Target, ribonuclease VapC from Pseudomonadota: MAYLIDTNVLCEQRKGPSADPGVQRFALRCEEEGDQPQISAISLGEIRYGIEKLRHRGDLPQADGLENWFAEVLFEYQNRVLPVDAEVAQLWGHLRVPHQQDPVDKLIAATAIAHGLTMVTRNVRHFQQAGLDIVNPFSN

Starting nanobody, numbered sequentially along the chain: QLQLVESGGGLVQAGGSMRLSCAASRNDNILIMGWHRQAPGKQRELVAKIHGSYTMYADSVKGRFTISRDNTKNTVYLQMNSLKVEDTAVYYCAAYDSLEFRIYWGQGTQVTVSS

Predicted structure:
Amino acid sequence: MAYLIDTNVLCEQRKGPSADPGVQRFALRCEEEGDQPQISAISLGEIRYGIEKLRHRGDLPQADGLENWFAEVLFEYQNRVLPVDAEVAQLWGHLRVPHQQDPVDKLIAATAIAHGLTMVTRNVRHFQQAGLDIVNPFSN
Amino acid sequence: QLQLVESGGGLVQAGGSMRLSCAASRNDNILIMGWHRQAPGKQRELVAKIHGSYTMYADSVKGRFTISRDNTKNTVYLQMNSLKVEDTAVYYCAAYDSLEFRIYWGQGTQVTVSS
Repeated sequence: MAYLIDTNVLCEQRKGPSADPGVQRFALRCEEEGDQPQISAISLGEIRYGIEKLRHRGDLPQADGLENWFAEVLFEYQNRVLPVDAEVAQLWGHLRVPHQQDPVDKLIAATAIAHGLTMVTRNVRHFQQAGLDIVNPFSN
Repeated sequence: QLQLVESGGGLVQAGGSMRLSCAASRNDNILIMGWHRQAPGKQRELVAKIHGSYTMYADSVKGRFTISRDNTKNTVYLQMNSLKVEDTAVYYCAAYDSLEFRIYWGQGTQVTVSS
């Protein structure tokens, strides 16, 4: 268990054959090596927020489409969702000083650090931290 | 608040067939049902799921396993054909409740495939 993928990588994987070729290659390499990437519980909250925003503004067909996809993600990732526990929360507080920006991203980074995972993200600059390995799978 | 009762596991010879069943105590708001498995020393992995008329299978079982759901009986089935020793695992029924945002699990049933 070597990787934590962020919300954007997970959402890109939704596109299946239309996904970024680098993201597709990352997924294939994980299958070949027997690796099952982890996700943060915070990413689940981000996706739920997006669905609720669509429902609130009345875009019900798009919200229902995301709902169905998200249900499949939850069903698949059941044992690969990492919580925010006391260790992660304290690391999060540590990471926010002196650089206060992007607190949600830092919470995901704290999760990766606490579990010794490589962070998989497009936003490499947001996750530059001592003791964190980062991979950007995107081709472009 | 949802109970899942599995049946049908046991010992089977390689190349054989077995059918698992999972009865749910209710059907309302149960959007996805399916099966995960856990082999000794490995993580639990998705085997098959059914979401309305859409089915999906792990690559390792595609073409050999078939999932189906009978909504009148609140039951999901996993037909397993051409069984291999590497299919040996505890098989868990799972169901996703879309109102509660929660996955319910059965207690698991052992499937052992002998060579």

All structures and outcomes here were computed predictions, not laboratory measurements.

The first variant combined I32R in CDR1 with I103S in CDR3. Binder I32 had rested against target A71, E72 and F75, and binder I103 against target F75 and Q78. The variant was predicted to bind far less strongly than the starting design, which remained the current lead. It could not be placed reliably, perhaps because both edits put polar groups beside the target's F75 ring.

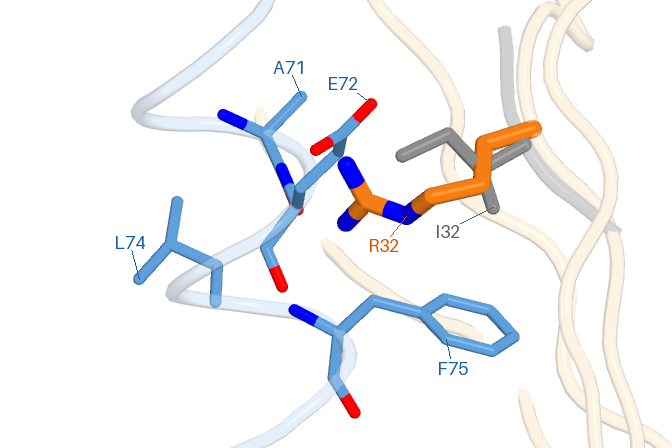
I32R on the earlier pose near target A71, E72 and F75, with the old side chain gray, the new one orange and target residues blue. Here and below, any dashes link polar atoms that lie close in one sampled model; the text follows the consensus of the predictions, so the two can differ.

A94F enlarged a CDR3 alanine that touched target F75. With it in place, predicted binding fell sharply. No dependable pose emerged, suggesting that there was no room for a second ring.

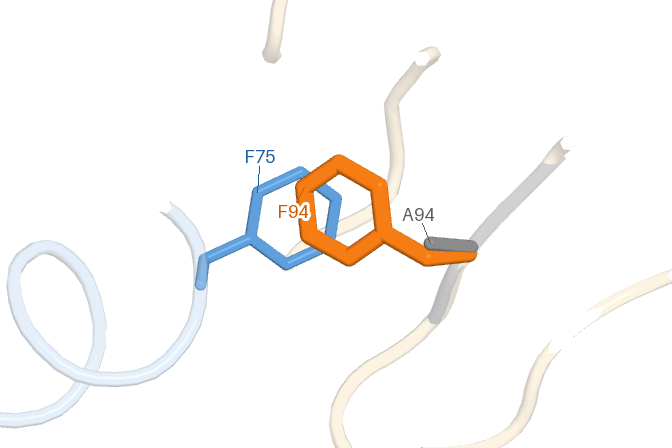
A94F overlaid on the earlier pose beside target F75.

Y54S and I103V shortened a CDR2 tyrosine lying against target E72 and the isoleucine touching target F75 and Q78. When they were introduced, modelled binding improved, and this variant became the current lead. Binder S54 made no steady contact, V103 kept only target Q78, and binder H51 lost its hydrogen bond to target N68. These contact losses did not explain the gain.

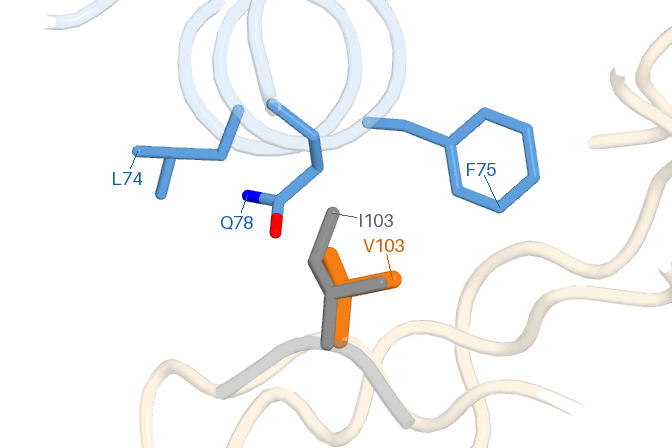
I103V with target L74, F75 and Q78.

I32V trimmed the side chain over target A71, E72 and F75, while H51S replaced a CDR2 histidine that touched target N68 and hydrogen-bonded to E72. This variant was predicted to engage the target less strongly than the current lead. Binder V32 kept the same neighbours, S51 reached only target E72, and binder K49 moved its salt bridge from target E72 to E76. The shorter side chains probably held this helix less snugly.

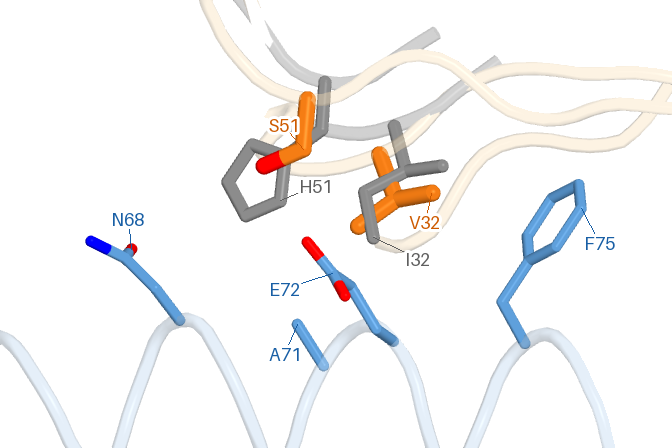
I32V and H51S with target N68, A71, E72 and F75.

K49L was paired with V103S. In CDR2, K49 had formed a salt bridge with target E72 and leaned on F75, while binder V103 met target Q78. As a result of the pair, much predicted affinity was lost. There was no reliable pose, and losing the charge pair, the nonpolar valine or both could have been responsible.

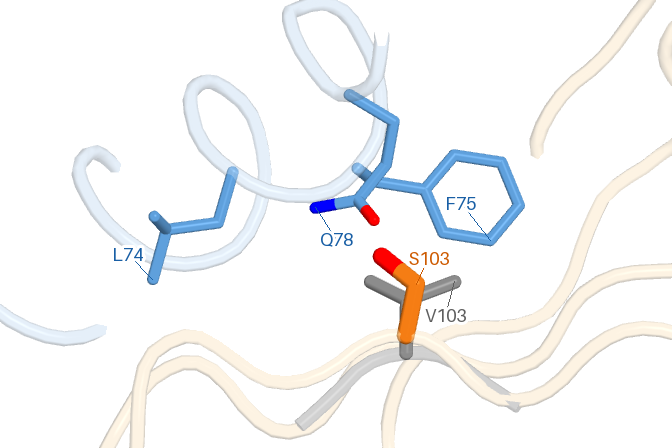
V103S on the earlier pose near target L74, F75 and Q78.

I32L reshaped the side chain facing target A71, E72 and F75, and K49R exchanged the lysine bridging to target E72. The pair was computed to be roughly affinity-neutral and was not carried forward. Both new residues kept the old contacts, consistent with their similar size and chemistry.

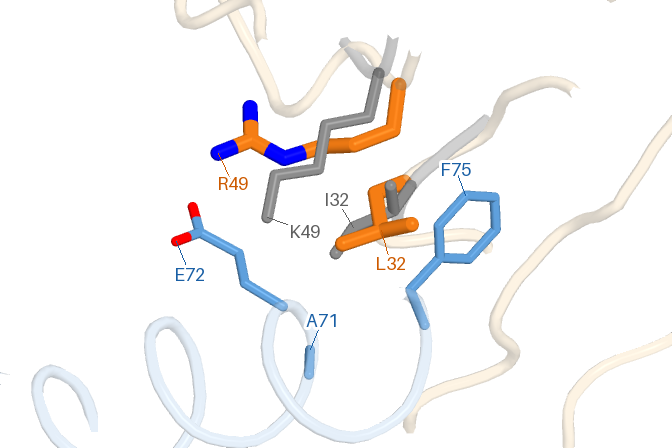
I32L and K49R with target A71, E72 and F75.

F101R replaced a CDR3 phenylalanine lying against target R48. In the prediction, this variant seemed to bind more strongly, and it became the current lead. Binder R101 still touched target R48 and added a salt bridge to E67, which apparently outweighed the nearby positive charges of target R48 and R55. Elsewhere, binder V103 reached target F75, binder D59 touched target E31, and binder W105 hydrogen-bonded to target Q78.

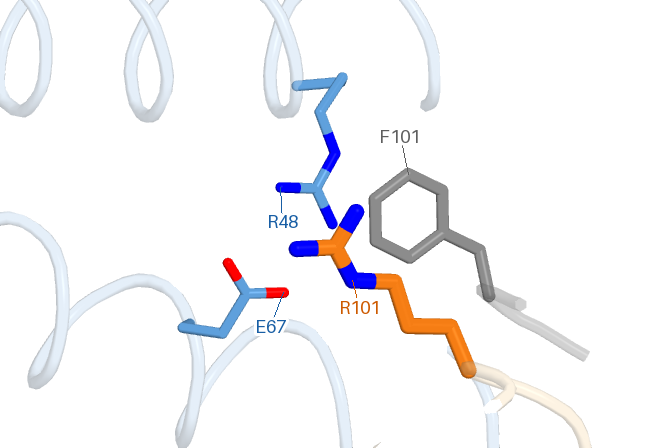
F101R with target R48 and E67.

I32W and G34R enlarged two CDR1 residues, the isoleucine on target A71, E72 and F75 and a glycine that only grazed F75. With both in place, expected binding fell steeply. The complex had no convincing arrangement, plausibly because the added bulk crowded target F75.

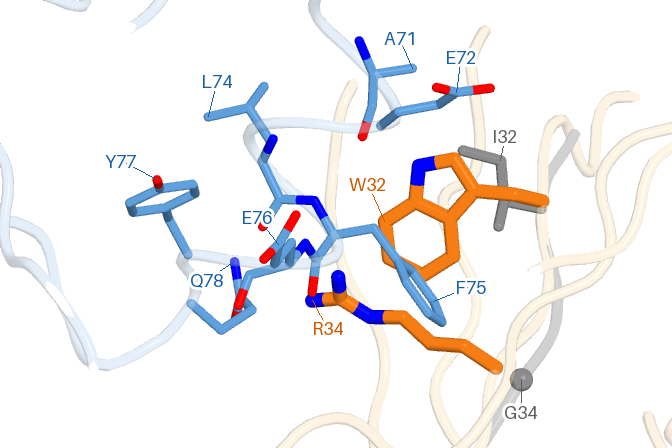
I32W and G34R on the earlier pose near target A71, E72, F75 and Q78.

M33D changed a CDR1 methionine at the edge of target F75, and Y57F a CDR2 tyrosine with no lasting target contact. When they entered the current lead, predicted binding declined greatly. No trustworthy pose was found. Position 33 probably pointed into the nanobody's core, where a charge would disturb the fold, although neither edit was tested alone.

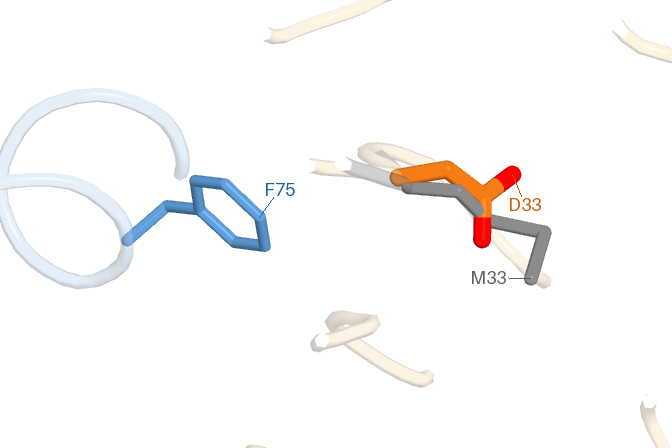
M33D overlaid on the earlier pose beside target F75.

Y96H and R101K both altered CDR3, where Y96 covered target A71 and L74 and R101 paired with target E67. The variant was modelled as engaging the target far less strongly than the current lead. Its placement was uncertain. Histidine may have offered too little nonpolar surface, or lysine may have been a poor substitute for arginine's broad charged tip.

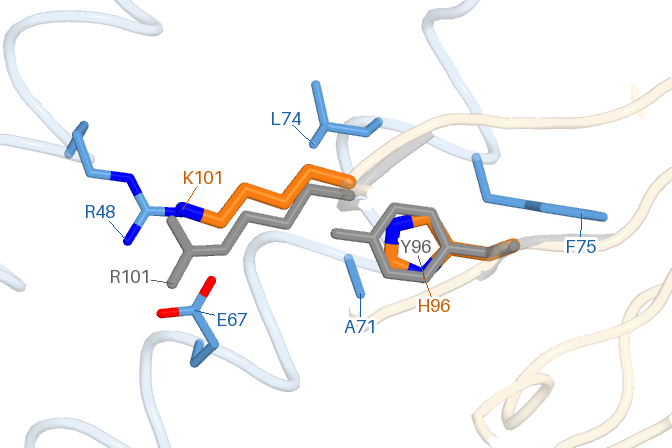
Y96H and R101K on the earlier pose near target R48, E67, A71 and L74.

Y57R and Y96W replaced two tyrosines, the first without a steady partner and the second on target A71 and L74. As a result, some computed affinity was lost. Binder R57 also lacked a partner, but the nanobody sat differently, with W96 against target L91, L95 and I113 and hydrogen-bonded to the A130 backbone. The larger ring may not have fitted the original site.

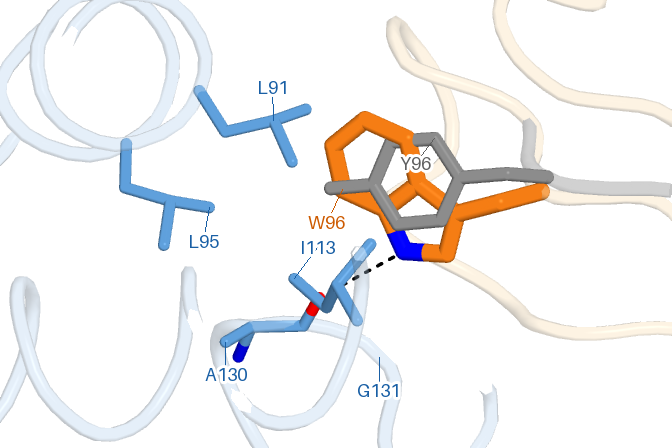
Y96W near target L91, L95, I113 and A130, with the old binder laid onto the new pose.

G34T gave a side chain to the CDR1 glycine that skimmed target F75. The edit was predicted to be strongly affinity-reducing. No pose could be assigned with confidence, suggesting that even a modest side chain took up space the target's ring needed.

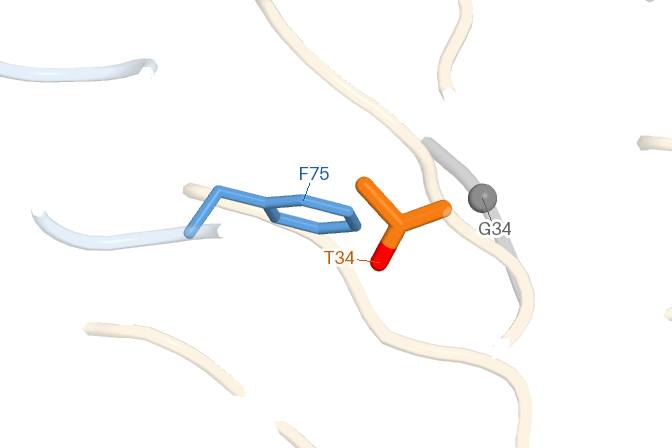
G34T overlaid on the earlier pose beside target F75.

V103Y replaced the valine touching target F75 and Q78. This variant seemed, by prediction, to bind less strongly than the current lead. The nanobody shifted, with Y103 contacting target I113 and G116 and hydrogen-bonding to the backbones of I113 and G131. Tyrosine was probably too large for the original position.

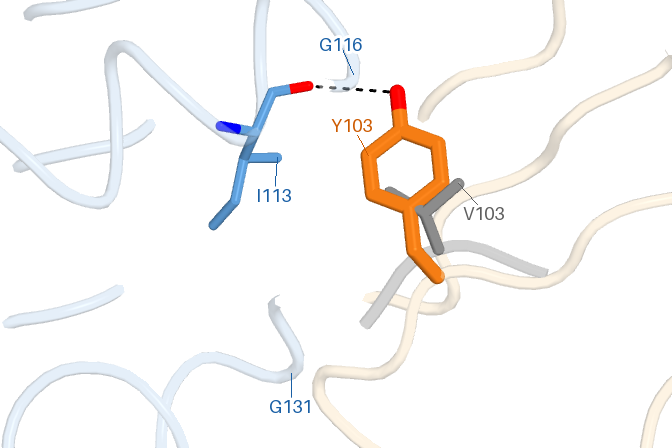
V103Y near target I113, G116 and G131, with the old binder laid onto the new pose.

R101L exchanged the arginine that lay against target R48 and paired with E67. With leucine in place, modelled binding fell. Binder L101 retained target R48 but could not form the salt bridge, and binder D59 lost touch with target E31. As with the original phenylalanine, nonpolar contact alone appeared to be worth less than a charge pair.

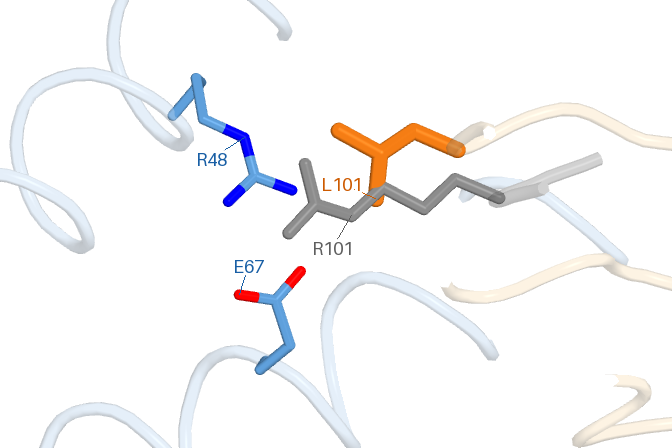
R101L with target R48 and E67.

Y96I put a branched aliphatic side chain in place of the ring over target A71 and L74. When it was introduced, predicted binding declined severely. No reliable complex emerged, so being nonpolar was probably not enough without tyrosine's shape and reach.

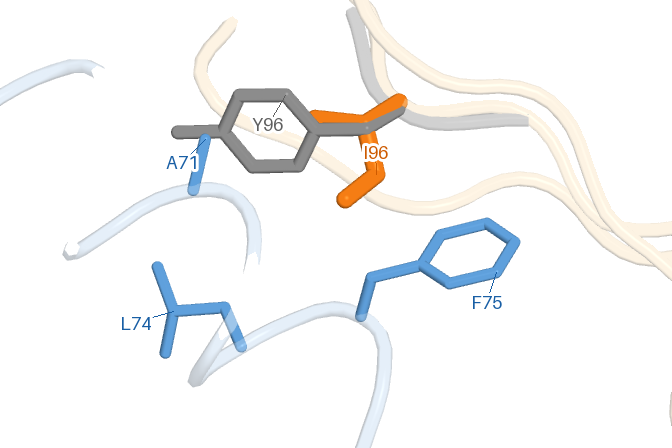
Y96I on the earlier pose near target A71, L74 and F75.

I32R, this time alone, replaced the isoleucine on target A71, E72 and F75. The variant was expected to engage the target far less strongly than the current lead. It had no well-defined pose. Despite the acidic target E72 nearby, this spot seemed to need compact nonpolar packing.

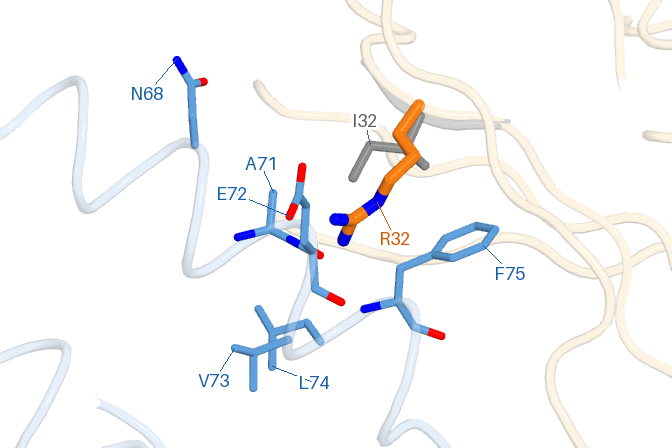
I32R on the earlier pose near target N68, A71, E72 and F75.

L31A shortened a CDR1 leucine that brushed target N68 and A71, and H51R replaced the histidine touching target N68 and hydrogen-bonded to E72. As a result, predicted affinity was gained, and the variant became the current lead. Binder A31 had no steady contact, while R51 formed a salt bridge with target E72 and hydrogen-bonded to the side chain and backbone of N68. These bonds offered a plausible reason, but the two edits were never separated.

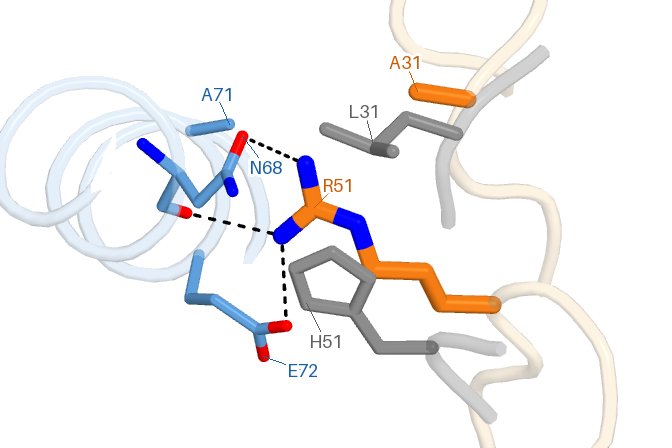
L31A and H51R with target N68, A71 and E72.

I32V took one carbon from the side chain on target A71, E72 and F75. The edit was computed to be strongly affinity-reducing. Binder V32 touched the same residues, but binder R101 lost its salt bridge to target E67 and binder V103 lost target F75. Binder K49 gained a salt bridge to target E76 and a hydrogen bond to the E72 backbone. The smaller side chain may have let the interface settle differently.

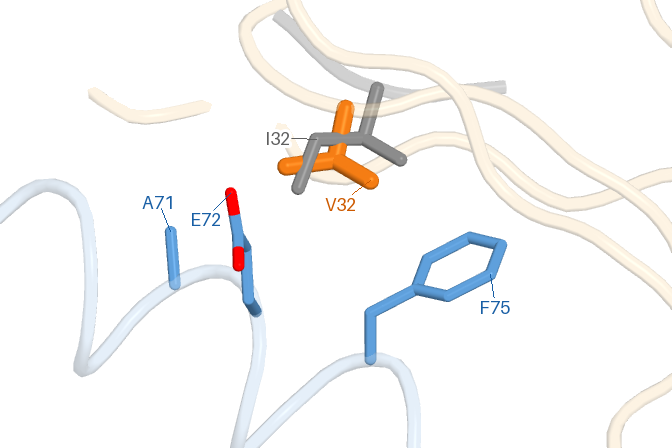
I32V with target A71, E72 and F75.

The best design overall carried L31A, H51R, Y54S, F101R and I103V: QLQLVESGGGLVQAGGSMRLSCAASRNDNIAIMGWHRQAPGKQRELVAKIRGSSTMYADSVKGRFTISRDNTKNTVYLQMNSLKVEDTAVYYCAAYDSLERRVYWGQGTQVTVSS

It was predicted to bind far more strongly than the start, with moderate confidence in the modelled interface.

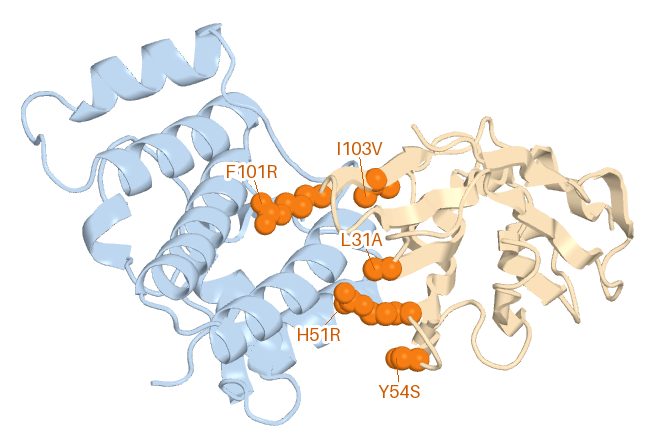
The final complex, with the target pale blue, the binder pale orange and side chains that differ from the start as orange spheres.

The predictions favored a close, mostly nonpolar fit around target A71, L74 and F75. On the binder, this meant isoleucine at 32 (leucine was tolerated alongside K49R), tyrosine at 96, a compact aliphatic residue such as valine at 103, and small G34 and A94, probably to leave room for the target's ring. Framework H36 and L46 also enclosed target F75, and framework W105 lay against target Q78.

Around that patch, the predictions favored long, positively charged side chains facing the target's glutamates. In the best design, binder K49 and R51 paired with target E72, and binder R101 with target E52 and E67. They disfavored added bulk at binder positions 34 and 94, valine or arginine at 32, isoleucine at 96, leucine at 101 and tyrosine at 103. Variants with tryptophan at 32 or 96, aspartate at 33, leucine at 49, histidine at 96 or serine at 103 also ranked lower, although each carried a second edit that may have contributed.